# A helical minibinder against a bacterial stress-response A/B barrel protein

The target, a bacterial stress-response A/B barrel domain-containing protein (possibly a single domain of it): MNKSNRRKFIGTAAVLAVGTAATAMPLSNMKKNYPVVHHVFFWLKNPDSKEDRDKLAAGVKALSKIPTVKELHVGIVASTEKRDVIDSSWGVSELMFFSDLEGQATYQTHPIHLEFIKNYSHLWEKVVVYDAVEA

The starting design, a 74-residue minibinder: SRANQEYLMNILRAVLRKLRKDGDKEGEREFLEKFRAAEEAFRNRSPSFSDKFLAAIDAAIDAAERAMERKAQQ

Structure prediction before any mutation:
């Protein structure tokens, strides 16, 4: 077997491996529908403190390490056009997705979530939670 | 605020339910002691009890974490 055929064989195997990897992408990369939503809004004790807001946002971001959390978005109030129906009074938002209600329940008592409460709850004065399931 | 204190108490109630579901009698007993202190502080709505309430929350969380660590090491 000459060097040219060996290189083609190796190149073909690499292409197949890449193609196999692409077709074997984790289901999370296929934009799966995660029907359970846990949507939380935090009002800071010090709403004008960028430092406190950034600390809280970082704390919320770390919750993605909890295995049942499938997707997480952490936000601040967006600079969209002002409208009477927009509530812009909150400081940090948490939009969290689960596969089922059990995953949300597991999240709620998970040690990482309990550490979040212990270490960050002094930063907020009010929390509102909207739990939803796909209609 | 009252709504935030209720939110925190609901977290502790979920922990109590988990400890009972897991059958962790020792963990439940230790946690329940701290949980009852948090409930008392929650029912006392004077300004001086806000700090006591947060301290009771922290103590209950510490008890819950110790119970979960013991279970994970079994």
């Amino acid at each position: 077997m000459n060097k040219s055929n060996r290189r083609k064989f190796i190149g073909t195997a690499a292409v197949l491996a890449v193609g196999t990897a692409a077709t074997a992408m984790p289901l999370s990369n296929m934009k799966k529908n995660y029907p359970v939503v846990h949507h939380v809004f935090f009002w800071l004790k010090n709403p004008d403190s960028k430092e406190d807001r950034d600390k809280l946002a970082a704390g919320v971001k770390a919750l993605s390490k909890i295995p049942t959390v499938k997707e997480l978005h952490v936000g601040i109030v967006a600079s969209t056009e002002k409208r009477d129906v927009i509530d812009s009074s909150w400081g940090v938002s948490e939009l969290m997705f689960f596969s089922d209600l059990e995953g949300q329940a597991t999240y709620q008592t998970h040690p990482i979530h309990l550490e979040f409460i212990k270490n960050y709850s002094h930063l907020w004065e009010k929390v509102v939670v909207y739990d939803a399931v796909e209609a | 605020s009252r709504a935030n204190q209720e939110y925190l108490m609901n977290i502790l109630r979920a922990v109590l339910r988990k400890l009972r579901k897991d059958g962790d009698k020792e963990g439940e007993r230790e946690f329940l002691e701290k949980f009852r202190a948090a409930e008392e502080a929650f029912r006392n709505r004077s300004p001086s009890f806000s700090d006591k309430f947060l301290a009771a929350i922290d103590a209950a969380i510490d008890a819950a974490e110790r119970a979960m660590e013991r279970k994970a090491q079994q």

The site lay near the target's C-terminus, where a mostly helical stretch from Gln108 to Ser121 led through Trp124 to the strand residues Glu125, Val127 and Val129. It offered nonpolar surface at Pro111, Leu114, Ile117 and the valines, bordered by charged residues such as Glu115 and Lys118. The starting binder laid helix 1 across both the strand and the helical stretch, with helix 3 alongside on the helical stretch.

All structures here were computed, and every effect on binding was judged from a model's assessment of the interface, without measurement. Each candidate was made from, and compared with, the best design so far, called the baseline.

## The binder's N-terminal helix

The substitution Asn4→Phe, near the start of helix 1, was predicted to weaken binding greatly. Asn4 had formed a hydrogen bond with the target's Trp124 and rested against Glu125. A phenyl ring is much larger than an amide and cannot supply that bond, which may explain the result. The model could not place this candidate reliably, so its new contacts were unknown.

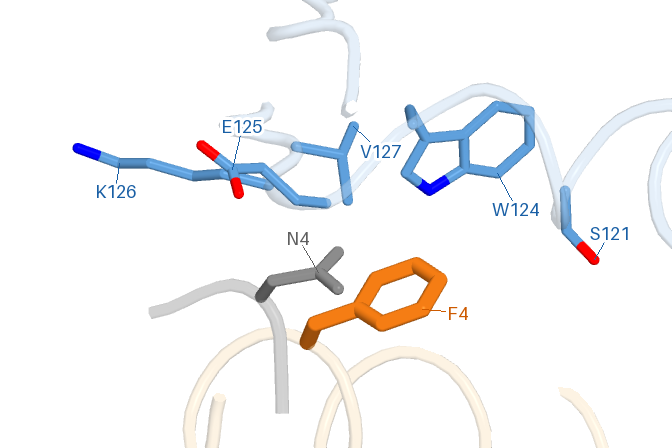
Asn4→Phe, with the old side chain in gray, the new one in orange, and target residues including Trp124 and Glu125 in blue. These views use one predicted model apiece and draw its polar contacts as dashes; the text counts only contacts that most of the models share.

One turn along the helix, Tyr7→Leu was predicted to impair binding severely. The tyrosine had lain against the target's Ile117, Val127 and Val129, bridging helix and strand, whereas the leucine candidate had no dependable position on the target. Leucine is hydrophobic but shorter, and probably could not cover the same patch.

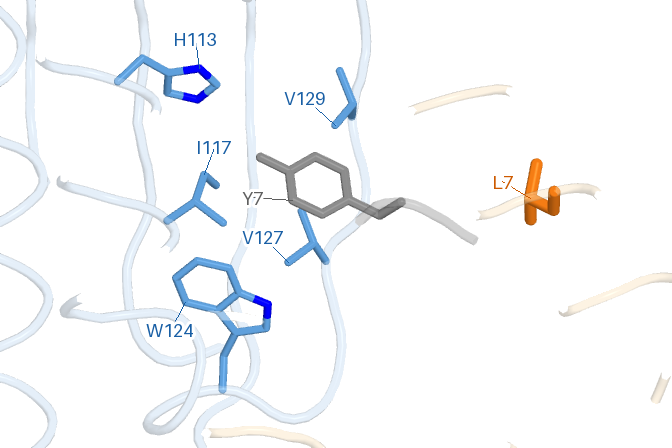
Tyr7→Leu, superimposed on the baseline pose, near target Ile117, Val127 and Val129.

With Tyr7→Ile, predicted binding was also far weaker. No well-defined complex emerged to show what replaced the ring's contacts with the target's Ile117 and valines. Taken with the leucine result, this suggested that the patch needed more than hydrophobicity, perhaps the reach and flat face of tyrosine.

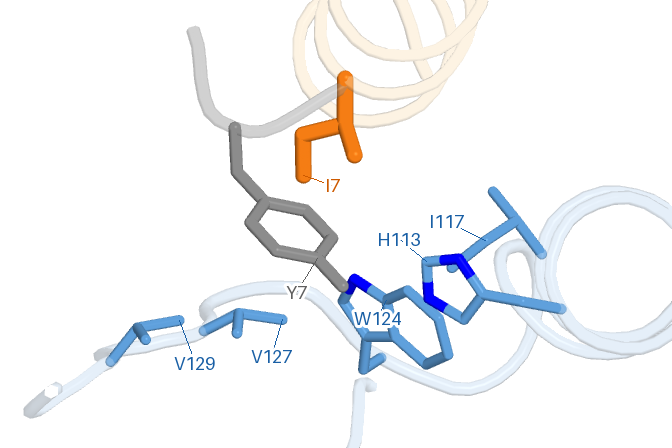
Tyr7→Ile among target His113, Ile117, Trp124, Val127 and Val129.

The pair Asn4→Met and Lys18→Gln, at opposite ends of helix 1, was predicted to diminish binding sharply. Methionine removed the amide at the position bonded to the target's Trp124, while glutamine replaced a lysine that had leaned on the target's Thr109. The resulting arrangement was uncertain. Losing Asn4 was a plausible cause, but the two effects could not be separated.

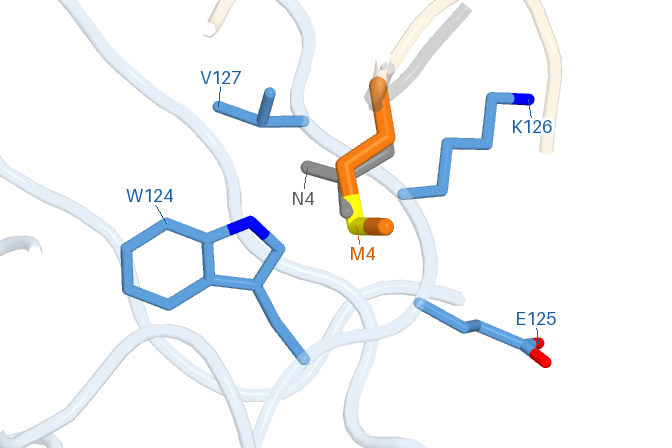
Asn4→Met beside target Trp124, Glu125, Lys126 and Val127.

## The end of helix 3 and the face of helix 1

Lys71→Ala, near the end of helix 3, was predicted to improve binding, and this candidate became the baseline. Neither lysine nor alanine kept a persistent contact with the target. Elsewhere, the binder's Leu54 now met the target's His122 and its Asp58 met the target's Lys118, although its Asp62 came close to the similarly charged Glu115. Alanine favors helices and may have subtly altered how helix 3 sat, but no direct contact explained the gain.

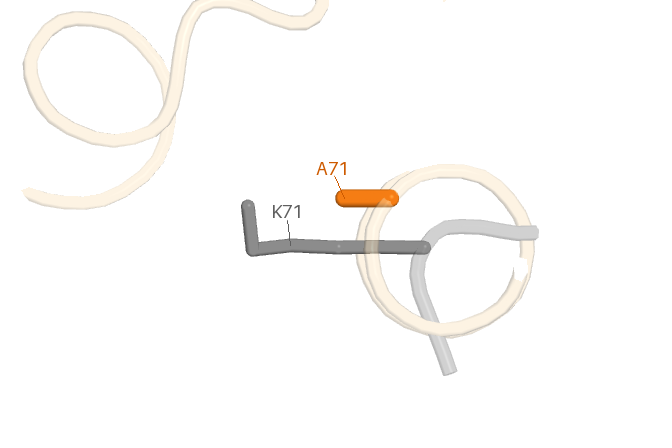
Lys71→Ala, with no target residue near enough to be drawn.

Combining Asn4→Val with Tyr7→Phe was predicted to be very harmful. In the new baseline, Asn4 still bonded to the target's Trp124, and Tyr7 covered its Val127 and Val129. The candidate kept an aromatic ring but gave up both the hydroxyl and the amide, and it could not be positioned with confidence. Because Asn4 changed too, whether phenylalanine alone could replace tyrosine remained open.

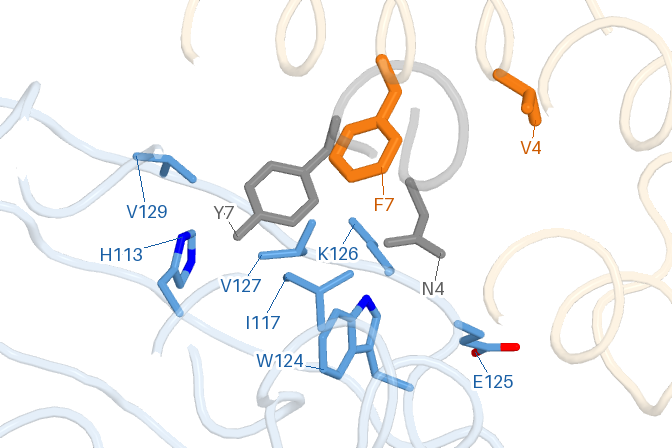
Asn4→Val and Tyr7→Phe, overlaid on the baseline pose, with target Trp124, Glu125, Val127 and Val129.

A candidate carrying Tyr7→Lys and Lys18→Met had much weaker predicted binding. The original residues had touched the target's strand valines and Thr109, respectively, and the new ones gave no trustworthy geometry. Putting a charge in place of a ring beside nonpolar side chains was the likelier problem, though methionine may have contributed.

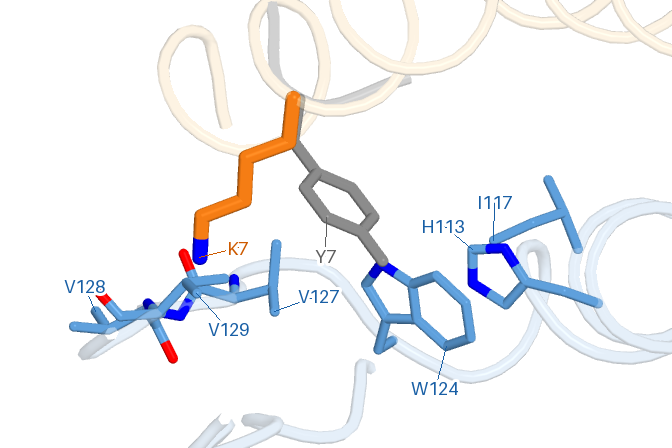
Tyr7→Lys, placed on the baseline pose, near target Ile117, Val127 and Val129.

In the middle of helix 1, Ile11→Asp was predicted to weaken binding drastically. Isoleucine had nestled against the target's His113 and Ile117, and with aspartate the model found no convincing fit. A short carboxylate offers little nonpolar surface and is costly to remove from water, which probably made it unsuitable here.

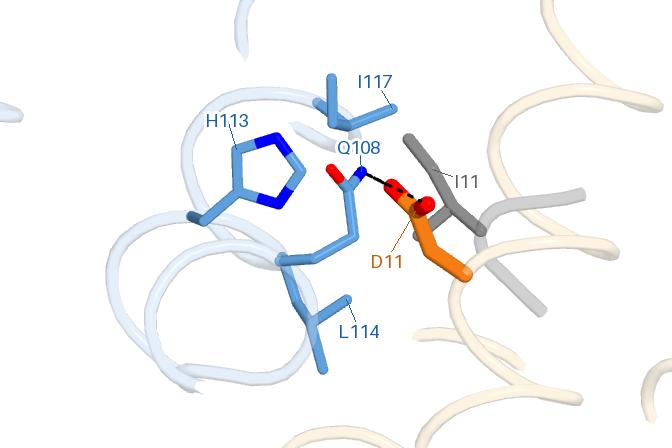
Ile11→Asp with target Gln108, His113, Leu114 and Ile117.

Asn4→Arg was predicted to impair binding heavily. The baseline's hydrogen bond to the target's Trp124 gave way to a complex too uncertain to interpret. Arginine can donate hydrogen bonds and might in principle pair with the target's Glu125, so the result suggested that asparagine's compact shape and bonding geometry mattered more than polarity alone.

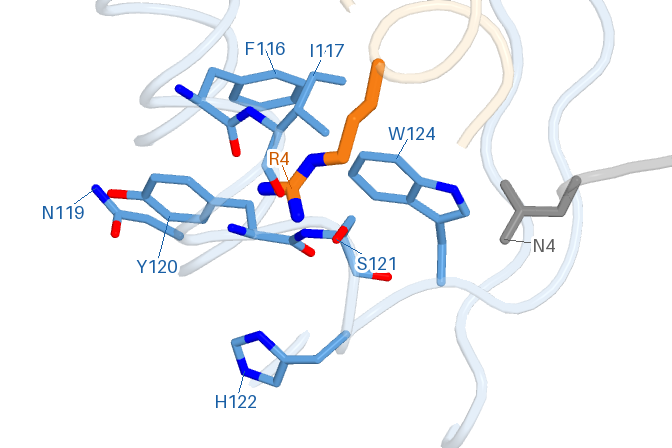
Asn4→Arg, superimposed on the baseline pose, near target Ile117, Ser121, His122 and Trp124.

## The target's helical stretch and its margins

On helix 3, Leu54→Ser was predicted to diminish binding. Leucine had touched the target's His122, whereas the smaller, polar serine had no lasting partner. Also lost were the backbone-to-backbone hydrogen bond from binder Ser1 to target Glu125, the contact of binder Leu8 with target Ile117, and that of binder Asp58 with target Lys118. The leucine may therefore have helped to seat both helices.

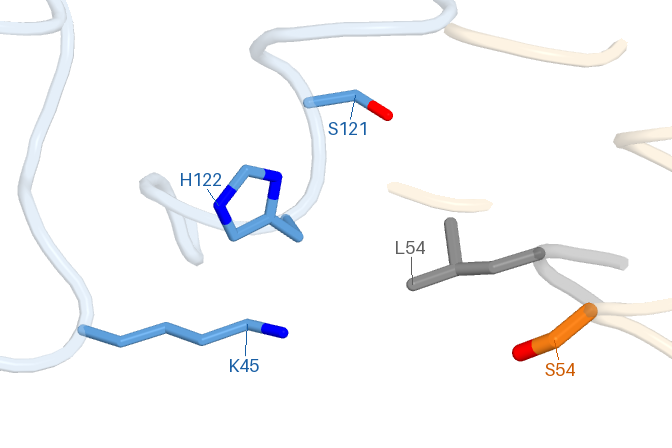
Leu54→Ser beside target Lys45, Ser121 and His122.

Predicted binding was weaker when Ile11→Phe and Ala14→Thr were made together on helix 1. Phenylalanine retained the contacts with the target's His113 and Ile117 and added Leu114, while threonine, like alanine, only grazed its Gln108 and Thr109. However, the binder's Tyr7 left Val129, its Leu8 left Ile117, and its Ser1 lost the backbone-to-backbone bond. Added bulk may have displaced the start of the helix, although neither substitution was tested alone.

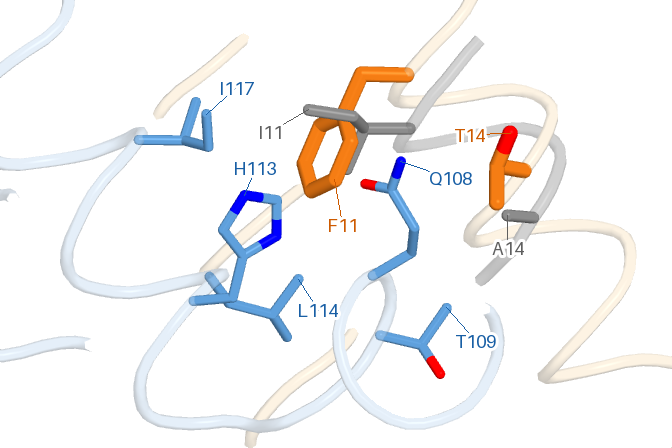
Ile11→Phe and Ala14→Thr facing target Gln108, Thr109, His113, Leu114 and Ile117.

Ile11→Gln was predicted to be highly harmful. Glutamine stayed against the target's Ile117 but exchanged the His113 contact for a hydrogen bond to Gln108, and the binder shifted. Its Asn4 switched from the target's Trp124 to the backbone of Ser121, its Ile57 reached Lys118, and its Ser1 lost its bonds to Glu125. The new interactions apparently did not repay those surrendered, consistent with a preference for a nonpolar residue at position 11.

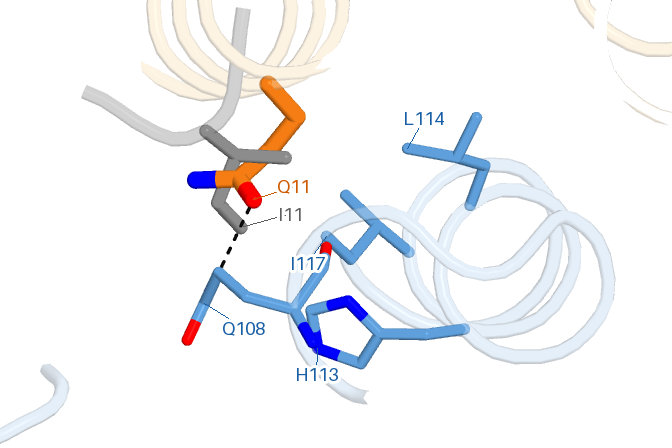
Ile11→Gln among target Gln108, His113, Leu114 and Ile117.

Ser1→Met at the N-terminus, together with Lys18→Tyr, was predicted to weaken binding greatly. Methionine kept the backbone-to-backbone bond with the target's Glu125 but lost the additional hydrogen bond that serine had made to that backbone. Tyrosine touched the target's Thr109, as lysine had. The missing serine hydroxyl may have mattered, but these modest contact changes did not fully explain so large an effect.

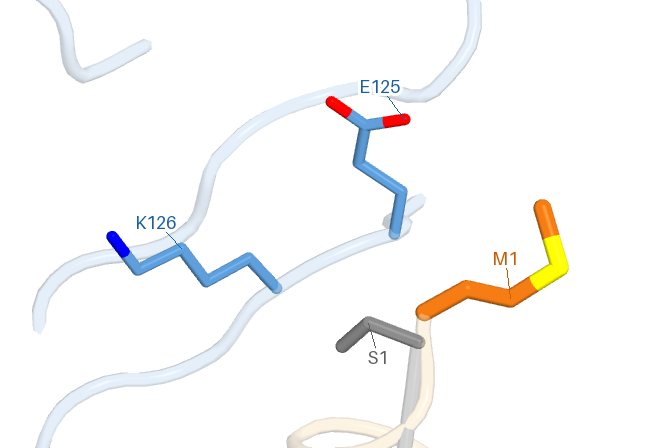
Ser1→Met next to target Glu125 and Lys126.

With Val15→Leu on helix 1 and Leu54→Gln on helix 3, predicted binding was far weaker. Valine had fitted against the target's Thr109 and Leu114, and Leu54 against its His122, but the candidate's placement was unresolved. Crowding at position 15 and a polar replacement at position 54, as with serine earlier, were both possible causes.

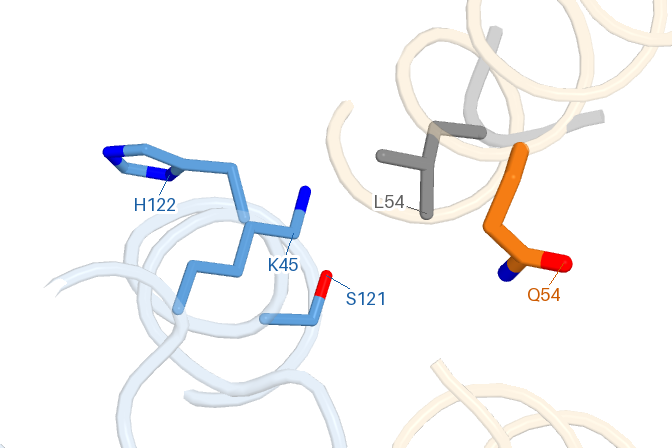
Leu54→Gln, overlaid on the baseline pose, with target Lys45, Ser121 and His122.

## Helix 3 and the target's Pro111

Met68→Leu, late in helix 3, was predicted to impair binding severely. Methionine had spread across the target's Thr109, Pro111 and Leu114, and leucine yielded no reliable complex. Both are nonpolar and similar in size, so a difference in shape may have mattered in this baseline, but the contacts did not establish why.

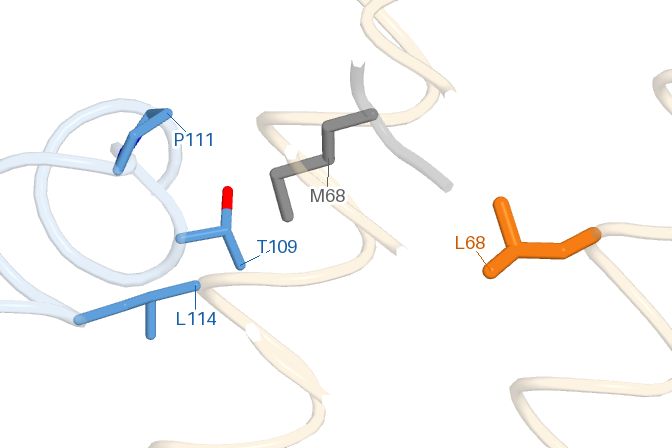
Met68→Leu, placed on the baseline pose, near target Thr109, Pro111 and Leu114.

Arg45→Gly in a binder loop, combined with Ala64→Thr on helix 3, was predicted to boost binding greatly, and both joined Lys71→Ala in the baseline. Position 45 had no regular target contact before or after. Ala64 had only brushed the target's Leu114, whereas threonine settled against both Pro111 and Leu114. The binder's Phe53 also gained contact with the target's Ile117, and its Ile57 with Leu114 and Lys118.

Meanwhile, the binder's Ser1 lost its backbone-to-backbone bond, its Tyr7 left Val129 and its Leu8 left Ile117, so the interface seemed to lean more on helix 3. Threonine may have filled a gap, and glycine may have let the loop adjust, but neither could be credited alone.

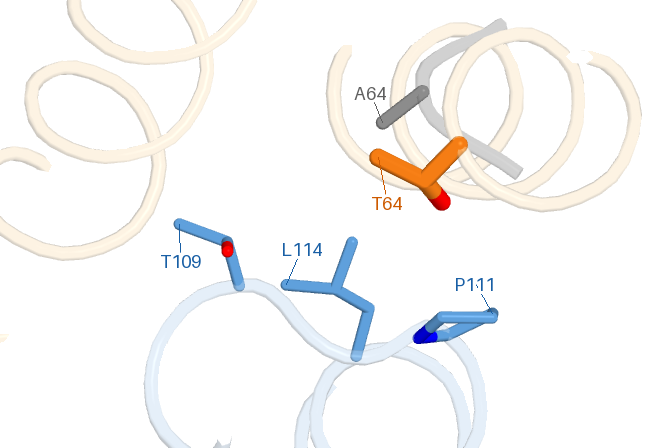
Ala64→Thr, with the previous binder superimposed on the new pose, beside target Thr109, Pro111 and Leu114.

The neighboring charge reversal Glu65→Lys was predicted to leave binding about the same, and it was not retained. Both side chains touched the target's Pro111, and lysine turned a like-charge approach to its Glu115 into a salt bridge. Ion pairs exposed to water often yield little net benefit, which may have been the case here.

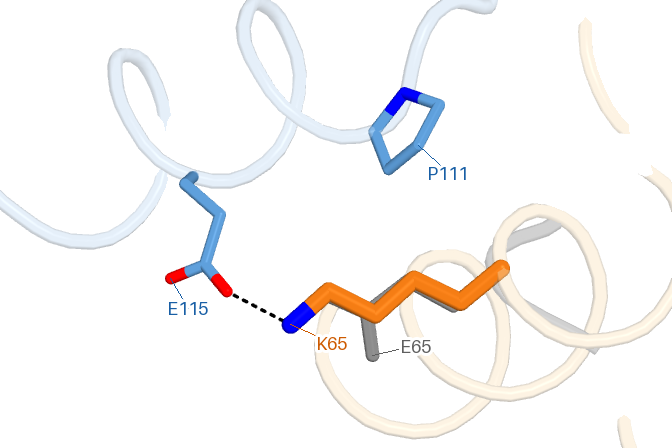
Glu65→Lys with target Pro111 and Glu115.

Met68→Ile was predicted to be harmless but no real help, so the baseline stood. Isoleucine preserved methionine's contacts, now with the target's His110 and Pro111, although the binder's Thr64 lost touch with Leu114. The contrast with Met68→Leu could reflect either side-chain shape or the changed surroundings, since the two were made in different baselines.

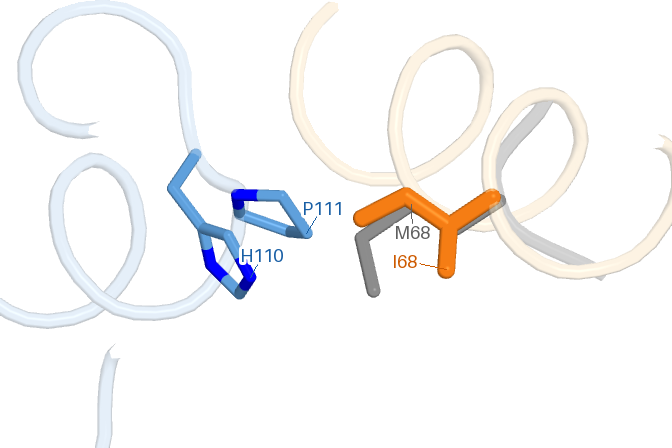
Met68→Ile beside target His110 and Pro111.

## The whole interface

The best design overall carried Arg45→Gly, Ala64→Thr and Lys71→Ala. Its predicted binding was far stronger than that of the starting design, and its interface was modelled with confidence.

Its sequence: SRANQEYLMNILRAVLRKLRKDGDKEGEREFLEKFRAAEEAFRNGSPSFSDKFLAAIDAAIDATERAMERAAQQ

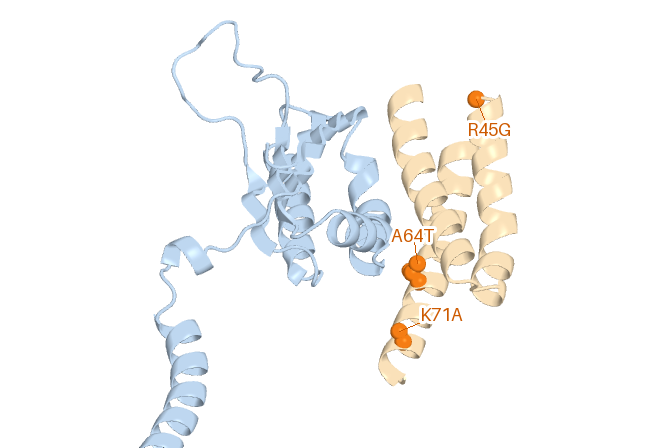
The final complex, with the target in pale blue, the binder in pale orange, and side chains that differ from the start as orange spheres.

At the strand end of the site, the predictions favored a small amide at binder position 4, bonded to the target's Trp124, and tyrosine at position 7 against its Val127. Bulky replacements for Asn4 and aliphatic replacements for Tyr7 were strongly disfavored. The binder's Ser1, Val15 and Lys18 also remained in contact, but they were changed only in pairs, so their individual needs were less clear. Polar replacements for its Ile11 and Leu54 were disfavored, even though neither residue was among the final contacts.

Along the target's helical stretch, the predictions favored broad, largely nonpolar coverage of Pro111, Leu114 and Ile117 by the binder's Phe53, Ile57, Ile61, Thr64 and Met68, with its Asp58 forming a salt bridge to the target's Lys118. That arrangement came with glycine at binder position 45 and alanine at 71, both outside the contact surface. Position 65 accepted either charge, and position 68 accepted methionine or isoleucine, while leucine there was best avoided on the evidence of an earlier baseline.